The target is the FKBP-type PPIase domain of trigger factor from Lactobacillus helveticus.

Target sequence: GDTVTIDYKGTIDGKEFEGGSAENYSLELGSGAFIPGFEDQLIGHEAGDDVDVVVTFPKDYGAKDLAGKEAHFATKIHEVKSKQLP

Starting minibinder sequence: SEEEVKEEAREPIEVIRENWKEMMRKGRLGRGVTKEELEEIIEVMRELVENPSDEKLHRRLRKLIKKLKHKMTPYAKILLFALREIAKELRALQ

In silico complex, binder last:
């Protein structure tokens, strides 16, 4: 899949949590590097887009404050790089 | 209480270990993270439960966290910070 360079800022009930934010993170779509459901919501977007990504942490996630909670990731897409050559 | 904090710490440590093992199996842990590194940080946490004031263990934990956070995926890294919070609670015991 494509590789995107993104900023993201994650909140639960409006509160930031540690590890939920980064700038200029290079993410290969389909890699599984993010919470399940995150990457799918970036498909079809372009550089310059702002996306509110909404995901729910698994109930068996080891961070008790996050497990089973809905998180919003305010995501800015800076670049989209195709892995395939036209 | 001290015993209450220690007891509350044990289960999350083991759940995180299992989460990371599954992430490793599925290739979602991060490039260059080794099984040995994961087991080491978990063992440090287990020892901290028993020795909450051991400054050598806290120092070792900080070094491992600093190293691993640069290798882990965002999904795996959040659990690393969850361990740090547990260690902070343990350290606050007197």
């Amino acid at each position: 899949g494509d590789t995107v360079t993104i900023d993201y800022k994650g909140t639960i009930d409006g509160k930031e949590f540690e590890g939920g934010s980064a700038e200029n993170y290079s993410l290969e779509l389909g890699s599984g590097a993010f919470i399940p459901g995150f990457e799918d919501q970036l498909i079809g977007h372009e550089a310059g887009d702002d996306v509110d990504v909404v995901v729910t942490f698994p109930k068996d996630y080891g961070a008790k404050d996050l497990a089973g909670k809905e998180a919003h990731f305010a995501t800015k897409i800076h670049e989209v790089k195709s892995k395939q050559l036209p | 209480s001290e015993e209450e904090v220690k007891e509350e710490a044990r289960e999350p440590i083991e759940v995180i270990r299992e989460n990371w093992k599954e992430m490793m199996r599925k290739g979602r842990l991060g490039r260059g993270v080794t099984k040995e590194e994961l087991e080491e940080i978990i063992e440090v946490m287990r020892e901290l439960v028993e020795n909450p004031s051991d400054e050598k263990l806290h120092r070792r934990l900080r070094k491992l966290i600093k190293k691993l956070k640069h290798k882990m995926t965002p999904y795996a890294k959040i659990l690393l910070f969850a361990l740090r919070e547990i260690a902070k609670e343990l350290r606050a015991l007197q």

All structures and binding effects described here are computed by a model, not measured in the laboratory.

## Design 1

The binder mutation p.Pro74Leu is predicted to be very harmful. In helix 4, Pro74 rests against target Tyr8, Tyr25, Ala33 and Phe34. Leucine gains a backbone hydrogen bond to Ala33 but loses the packing on Tyr25 and Ala33, and binder Asn19 loses its bond to target Gly62. The compact proline ring probably fits this aromatic patch better.

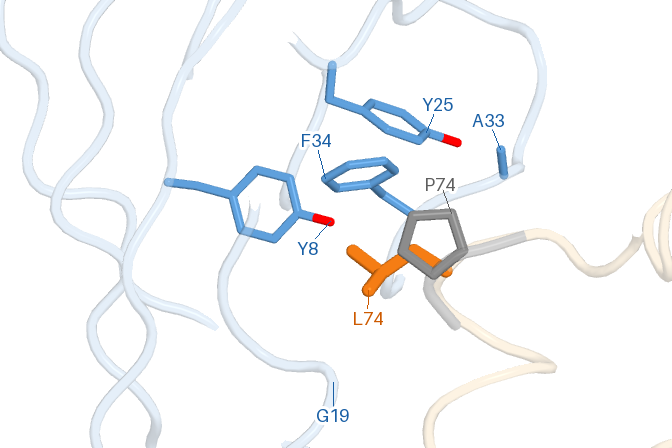
Close-up of p.Pro74Leu, with the old side chain gray, the new one orange and target residues, including Tyr8, Tyr25 and Phe34, blue. These views use one predicted model apiece and draw its polar contacts as dashes; the text goes by what most predictions agree on, which may be fewer bonds.

## Design 2

With p.Ile78Arg, the design is predicted to bind more weakly. Ile78, in helix 4, lies against target Gly19, Phe57 and Tyr61. Arginine instead touches target Phe17 and hydrogen-bonds to the Gly19 backbone, apparently a poor trade for hydrophobic packing on Phe57 and Tyr61.

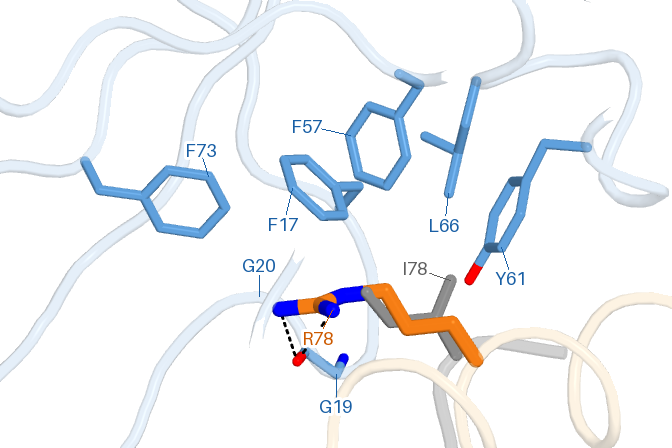
The p.Ile78Arg site with target Phe17, Gly19, Phe57 and Tyr61.

## Design 3

The mutation p.Tyr75Trp is expected to reduce affinity. Tyr75, in helix 4, sits among target Phe34, Ile35, Pro36, Pro58 and Tyr61, and its backbone hydrogen-bonds to Ala33 and Tyr61. Tryptophan keeps all this and adds target Phe57, while binder Asn19 switches a hydrogen bond from target Gly62 to Tyr61. These contacts do not readily explain the loss.

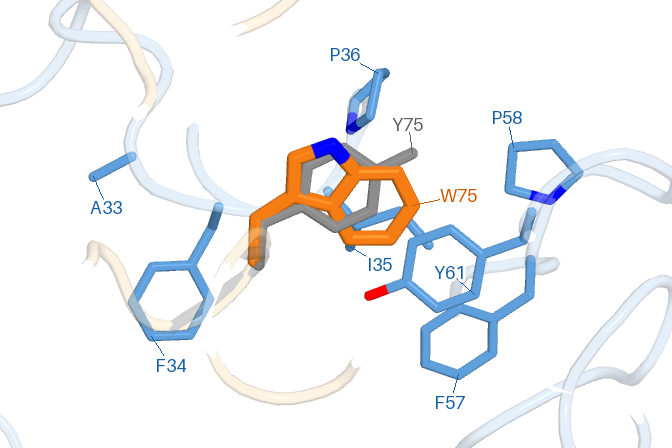
The p.Tyr75Trp site among target Phe34, Ile35, Phe57 and Tyr61.

## Design 4

The modelled interface deteriorates with p.Tyr75Met. Methionine gives up the contact with target Pro36 and the backbone bond to Ala33, and binder Asn19 loses its bond to target Gly62. A flexible chain may brace this site less well than the tyrosine ring.

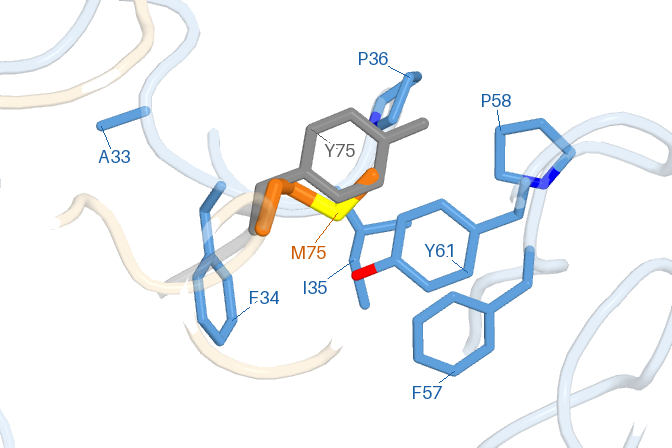
Close-up of p.Tyr75Met with target Ala33, Pro36 and Tyr61.

## Design 5

With p.Ile16Asn + p.Tyr75Phe + p.Ile78Val + p.Leu79Ile, the design is much less likely to bind, by the model. In the baseline, all four positions touch target Tyr61, Gly62 or both. The variant cannot be placed reliably, so its contacts are unknown and no single mutation can be blamed.

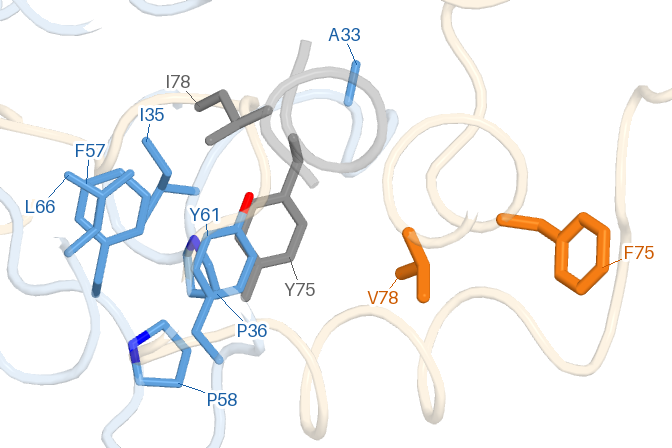
The p.Tyr75Phe + p.Ile78Val sites overlaid on the baseline pose, near target Ile35, Phe57 and Tyr61.

## Design 6

The mutation p.Lys21Arg is predicted to be harmless, but brings no gain and is not kept. Neither residue makes lasting contact with the target from this helix 1 position.

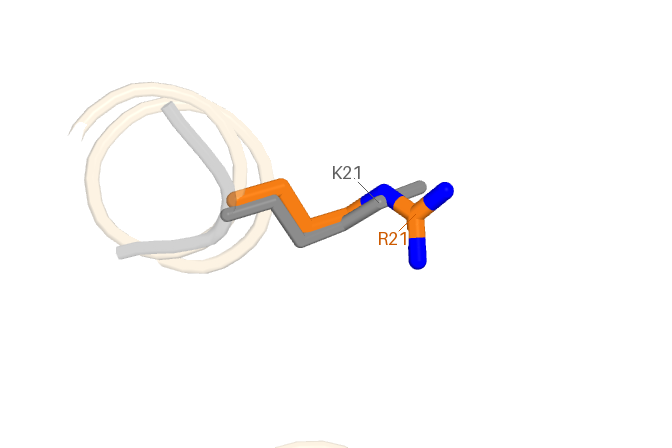
Close-up of p.Lys21Arg, with no target residue near enough to draw.

## Design 7

The mutation p.Asn19Gln is predicted to be helpful and enters the baseline. From helix 1, both amides hydrogen-bond to the backbone of target Asp60 and Gly62 and lean on Tyr61. Binder Val15 no longer packs against Gly62. The longer glutamine may reach this loop with better geometry, though it gains no new partner.

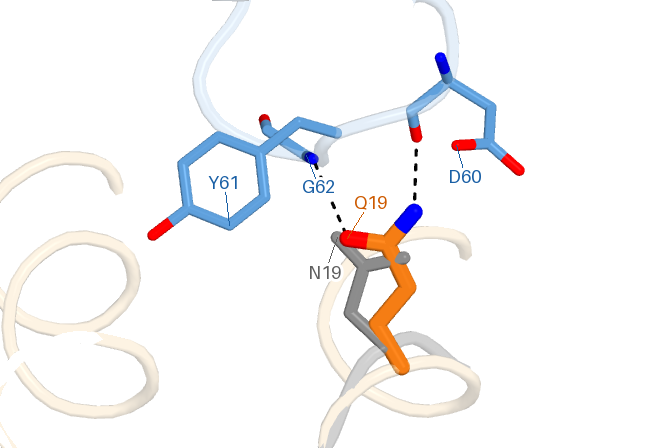
The p.Asn19Gln site beside target Asp60, Tyr61 and Gly62.

## Design 8

With p.Thr73Phe, the design is predicted to bind more tightly and becomes the baseline. This binder loop position, just before helix 4, touches target Ala33 with either residue. The larger, nonpolar ring plausibly covers the alanine more fully.

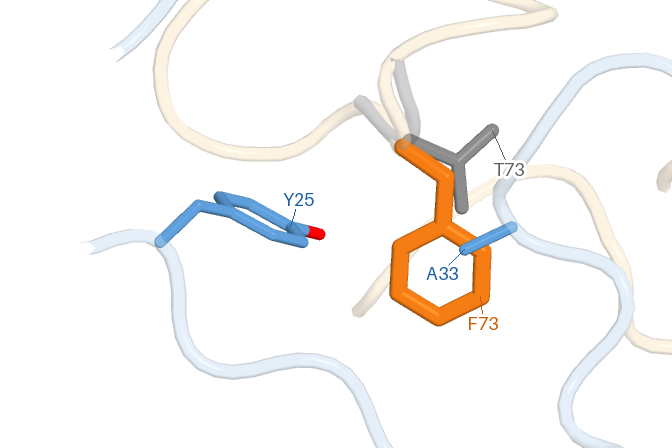
Close-up of p.Thr73Phe with target Tyr25 and Ala33.

## Design 9

Predicted binding is essentially unchanged by p.Val5Ile, so the baseline stands. Early in helix 1, neither side chain steadily engages the target.

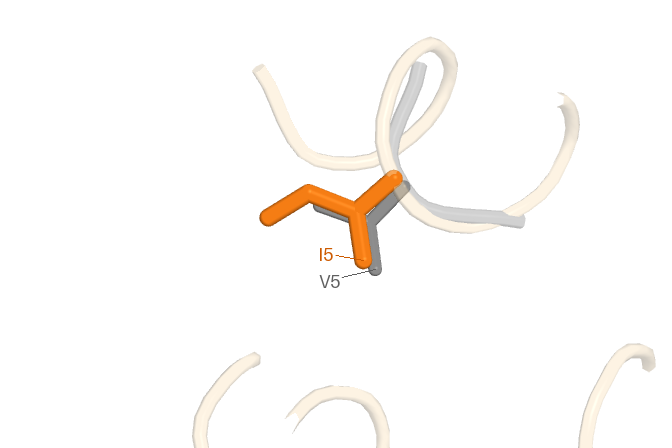
The p.Val5Ile site, with no target residue in drawing range.

## Design 10

On the current baseline, p.Tyr75Trp is again predicted to be harmful. Tryptophan adds a hydrogen bond to the backbone of target Gly32 but loses the packing that Tyr75 now makes on target Phe57 and Tyr61. Together with design 3, this suggests that the bulkier ring fits less well.

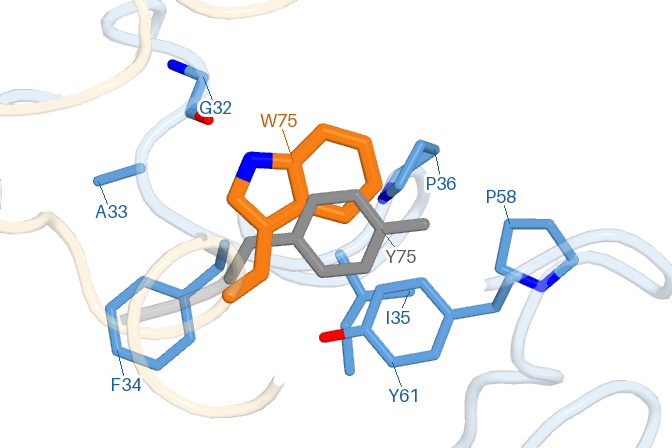
Close-up of p.Tyr75Trp with target Gly32, Phe34 and Tyr61.

## Design 11

The mutation p.Phe81Tyr is expected to leave affinity about the same and is not adopted here. Both rings lie on target Glu18 and Gly19 from helix 4, and the added hydroxyl finds no target partner.

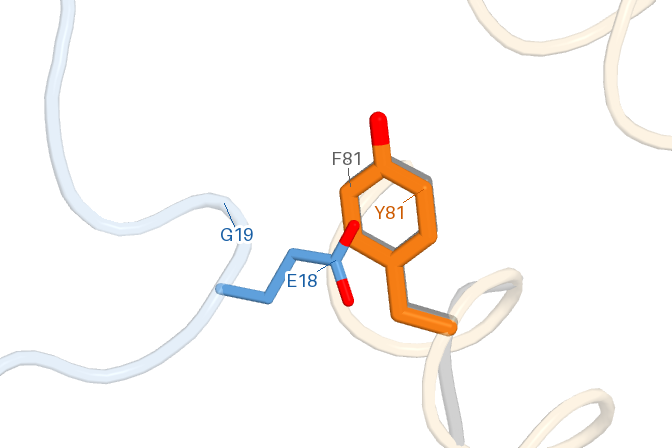
The p.Phe81Tyr site beside target Glu18 and Gly19.

## Design 12

The combination p.Val15Ile + p.Ile16Thr + p.Tyr75Ala + p.Phe81Glu is expected to reduce affinity sharply, and no dependable pose emerges. Alanine removes the ring that sits among target Phe34, Ile35 and Phe57, while glutamate puts a negative charge where the baseline meets target Glu18. Either could matter, as could the helix 1 changes near target Gly62.

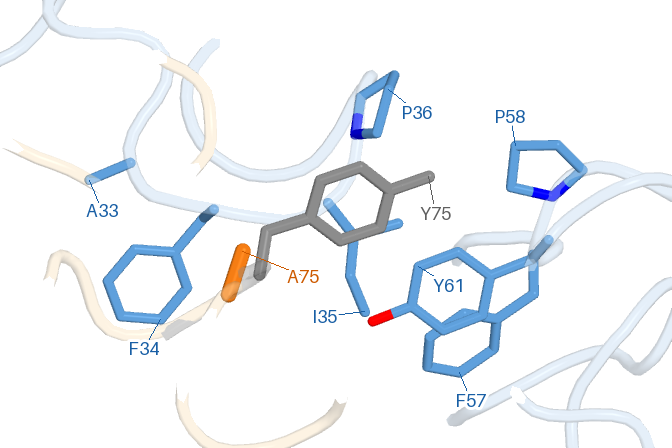
The p.Tyr75Ala site overlaid on the baseline pose, among target Phe34, Ile35, Phe57 and Tyr61.

## Design 13

With p.Glu11Arg + p.Phe73Tyr + p.Leu79Ala + p.Ala82Leu, the design is far less likely to bind, by the model, and its placement is uncertain. In the baseline, Glu11 forms a salt bridge with target Lys64, Phe73 covers target Ala33, and Leu79 and Ala82 meet target Ala63. Charge reversal and redistributed bulk may both spoil the fit.

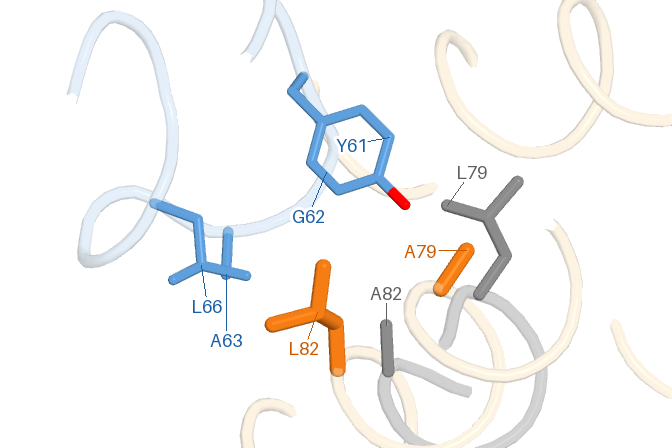
Close-up of p.Leu79Ala + p.Ala82Leu with target Tyr61, Gly62, Ala63 and Leu66.

## Design 14

The set p.Tyr75Ala + p.Leu79Arg + p.Phe81Asn + p.Arg84Pro is predicted to be very harmful, and the model settles on no clear complex. Helix 4 loses three hydrophobic side chains and the arginine that pairs with target Glu18. Proline may also distort the helix, but these effects cannot be separated.

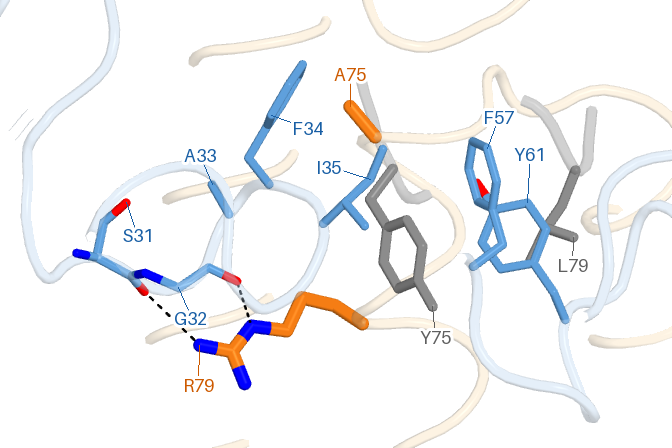
Close-up of p.Tyr75Ala + p.Leu79Arg with target Phe34, Ile35, Phe57 and Tyr61.

## Design 15

The modelled interface improves with p.Pro12Gln + p.Lys26Glu + p.Lys56Glu + p.Phe81Tyr, and all four are carried forward. In helix 1, Gln12 keeps proline's contact with target Lys64 and adds a hydrogen bond to the Gly62 backbone. Binder positions 26 and 56 make no steady target contact, and Tyr81, neutral alone in design 11, stays on target Glu18 and Gly19. The new bond is a plausible cause, but Gln12 is not tested alone.

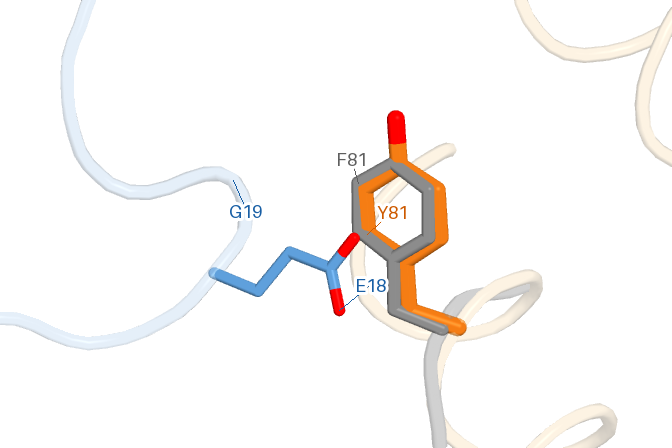
Close-up of p.Phe81Tyr with target Glu18 and Gly19.

## Design 16

The combination p.Val5Ile + p.Arg17Ala + p.Met45Ala + p.Lys69Arg is predicted to be harmless, without benefit, and is not kept. These positions in helices 1 to 3 have no persistent target contact before or after.

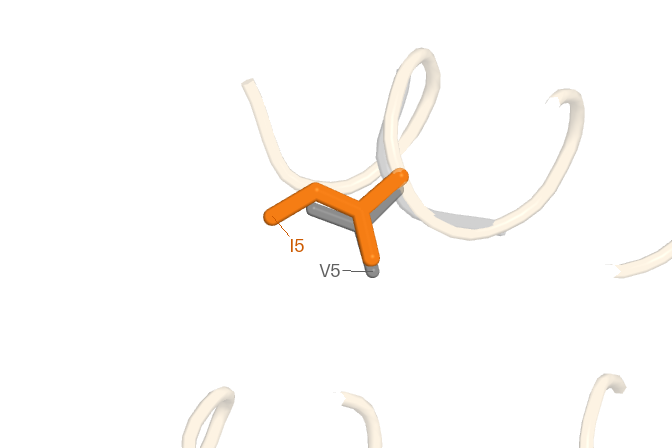
Close-up of p.Val5Ile, with no target residue close enough to show.

## Design 17

With p.Arg28Tyr + p.Phe73Met + p.Tyr75Gln + p.Leu79Gln, the design is predicted to bind much more weakly. Gln75 bonds to the backbone of target Gly32 but loses packing on Pro36, Phe57 and Tyr61. Gln79 loses target Ala63, and binder Gln12 loses its bond to target Gly62. Met73 still touches target Ala33, and binder Tyr28, Glu8 and Ile78 gain contacts with target Ser31, Lys64 and Phe17, respectively. Those gains seem unable to offset polar residues in the hydrophobic centre.

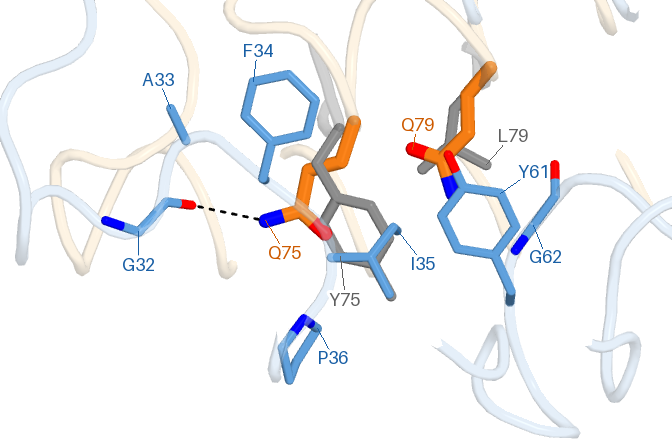
The p.Tyr75Gln + p.Leu79Gln sites with target Gly32, Pro36, Tyr61 and Gly62.

## Design 18

The set p.Glu8Gln + p.Phe73Tyr + p.Pro74Gly + p.Ile78Ala is expected to reduce affinity greatly and yields no trustworthy pose. In the baseline, Glu8 only grazes target Lys64 and Phe73 meets target Ala33, while Pro74 and Ile78 press against the target's aromatic rings. Shrinking those last two is a likely contributor, though unproven.

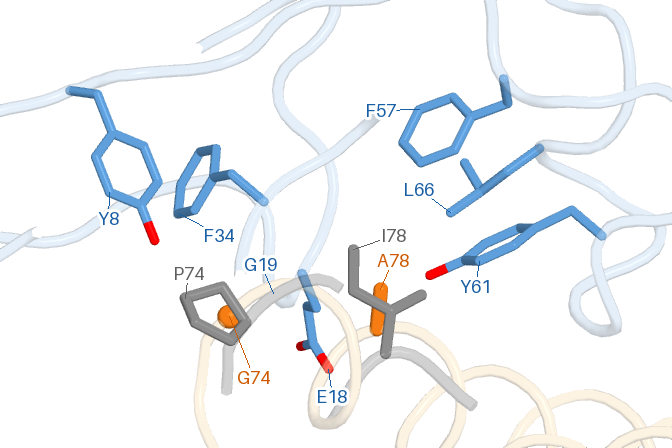
The p.Pro74Gly + p.Ile78Ala sites with target Tyr8, Phe34, Phe57 and Tyr61.

## Design 19

With p.Gln19His + p.Arg28Ser + p.Pro74Ile + p.Tyr75Leu, the modelled interface deteriorates severely. His19 keeps the bonds to target Asp60 and Gly62, but Ser28 hardly reaches target Gly32. Ile74 trades packing on target Tyr25 and Ala33 for target Tyr8 and Phe73. Leu75 loses target Phe34 and Pro36, and its backbone bond to Ala33 passes to Ile74. Binder Ile16 and Ala82 also lose their contacts, suggesting a wider shift in fit.

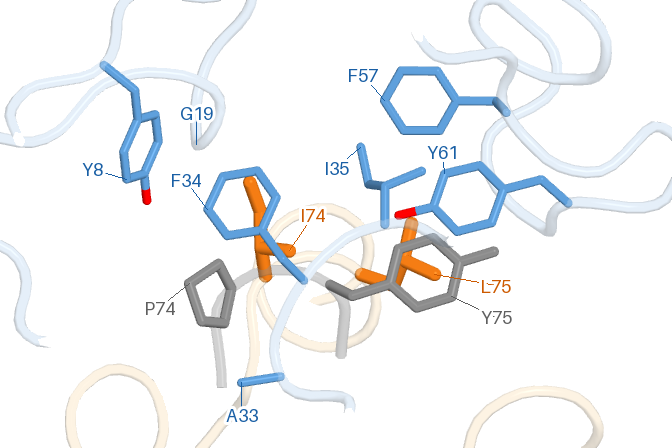
The p.Pro74Ile + p.Tyr75Leu sites with target Tyr8, Ala33, Phe34 and Tyr61.

## Final design

The best overall is design 15, which is predicted to bind much more tightly than the start. It carries p.Pro12Gln + p.Asn19Gln + p.Lys26Glu + p.Lys56Glu + p.Thr73Phe + p.Phe81Tyr, and its interface is modelled with confidence.

Final sequence: SEEEVKEEAREQIEVIREQWKEMMREGRLGRGVTKEELEEIIEVMRELVENPSDEELHRRLRKLIKKLKHKMFPYAKILLYALREIAKELRALQ

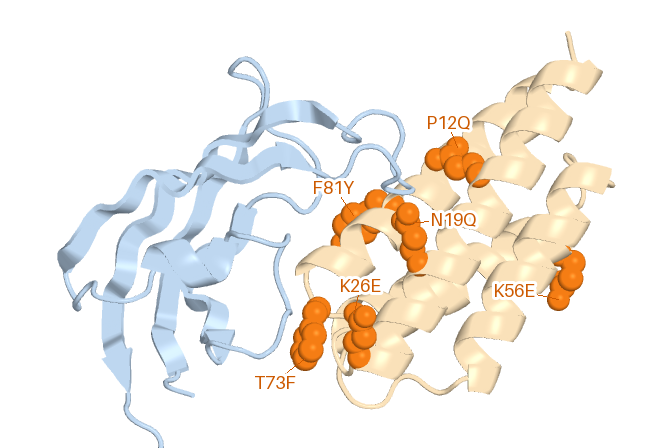
The whole final complex, with the target pale blue, the binder pale orange and side chains that differ from the start as orange spheres.

## What the predictions favor

The predictions favor a closely fitted hydrophobic face on binder helix 4. Pro74 meets target Tyr25 and Phe34, Tyr75 sits among target Phe34, Ile35, Pro36, Phe57 and Tyr61, and aliphatic Ile78 and Leu79 also meet Tyr61. Single mutations support proline at 74, tyrosine at 75 and isoleucine at 78, whereas the evidence for Leu79 comes only from combinations.

Around this centre, the model prefers phenylalanine at binder position 73, against target Ala33, and glutamine at 19, and possibly 12, to bond with the backbone of the target loop around Gly62. Binder position 81 accepts phenylalanine or tyrosine. Small Ala82 and the salt bridge from Arg84 to target Glu18 are retained but not tested alone.

The changes to avoid, by these predictions, are leucine at 74, tryptophan or methionine at 75, arginine at 78, and combinations that shrink the hydrophobic face or make it polar. Mutations confined to positions away from the target make little predicted difference.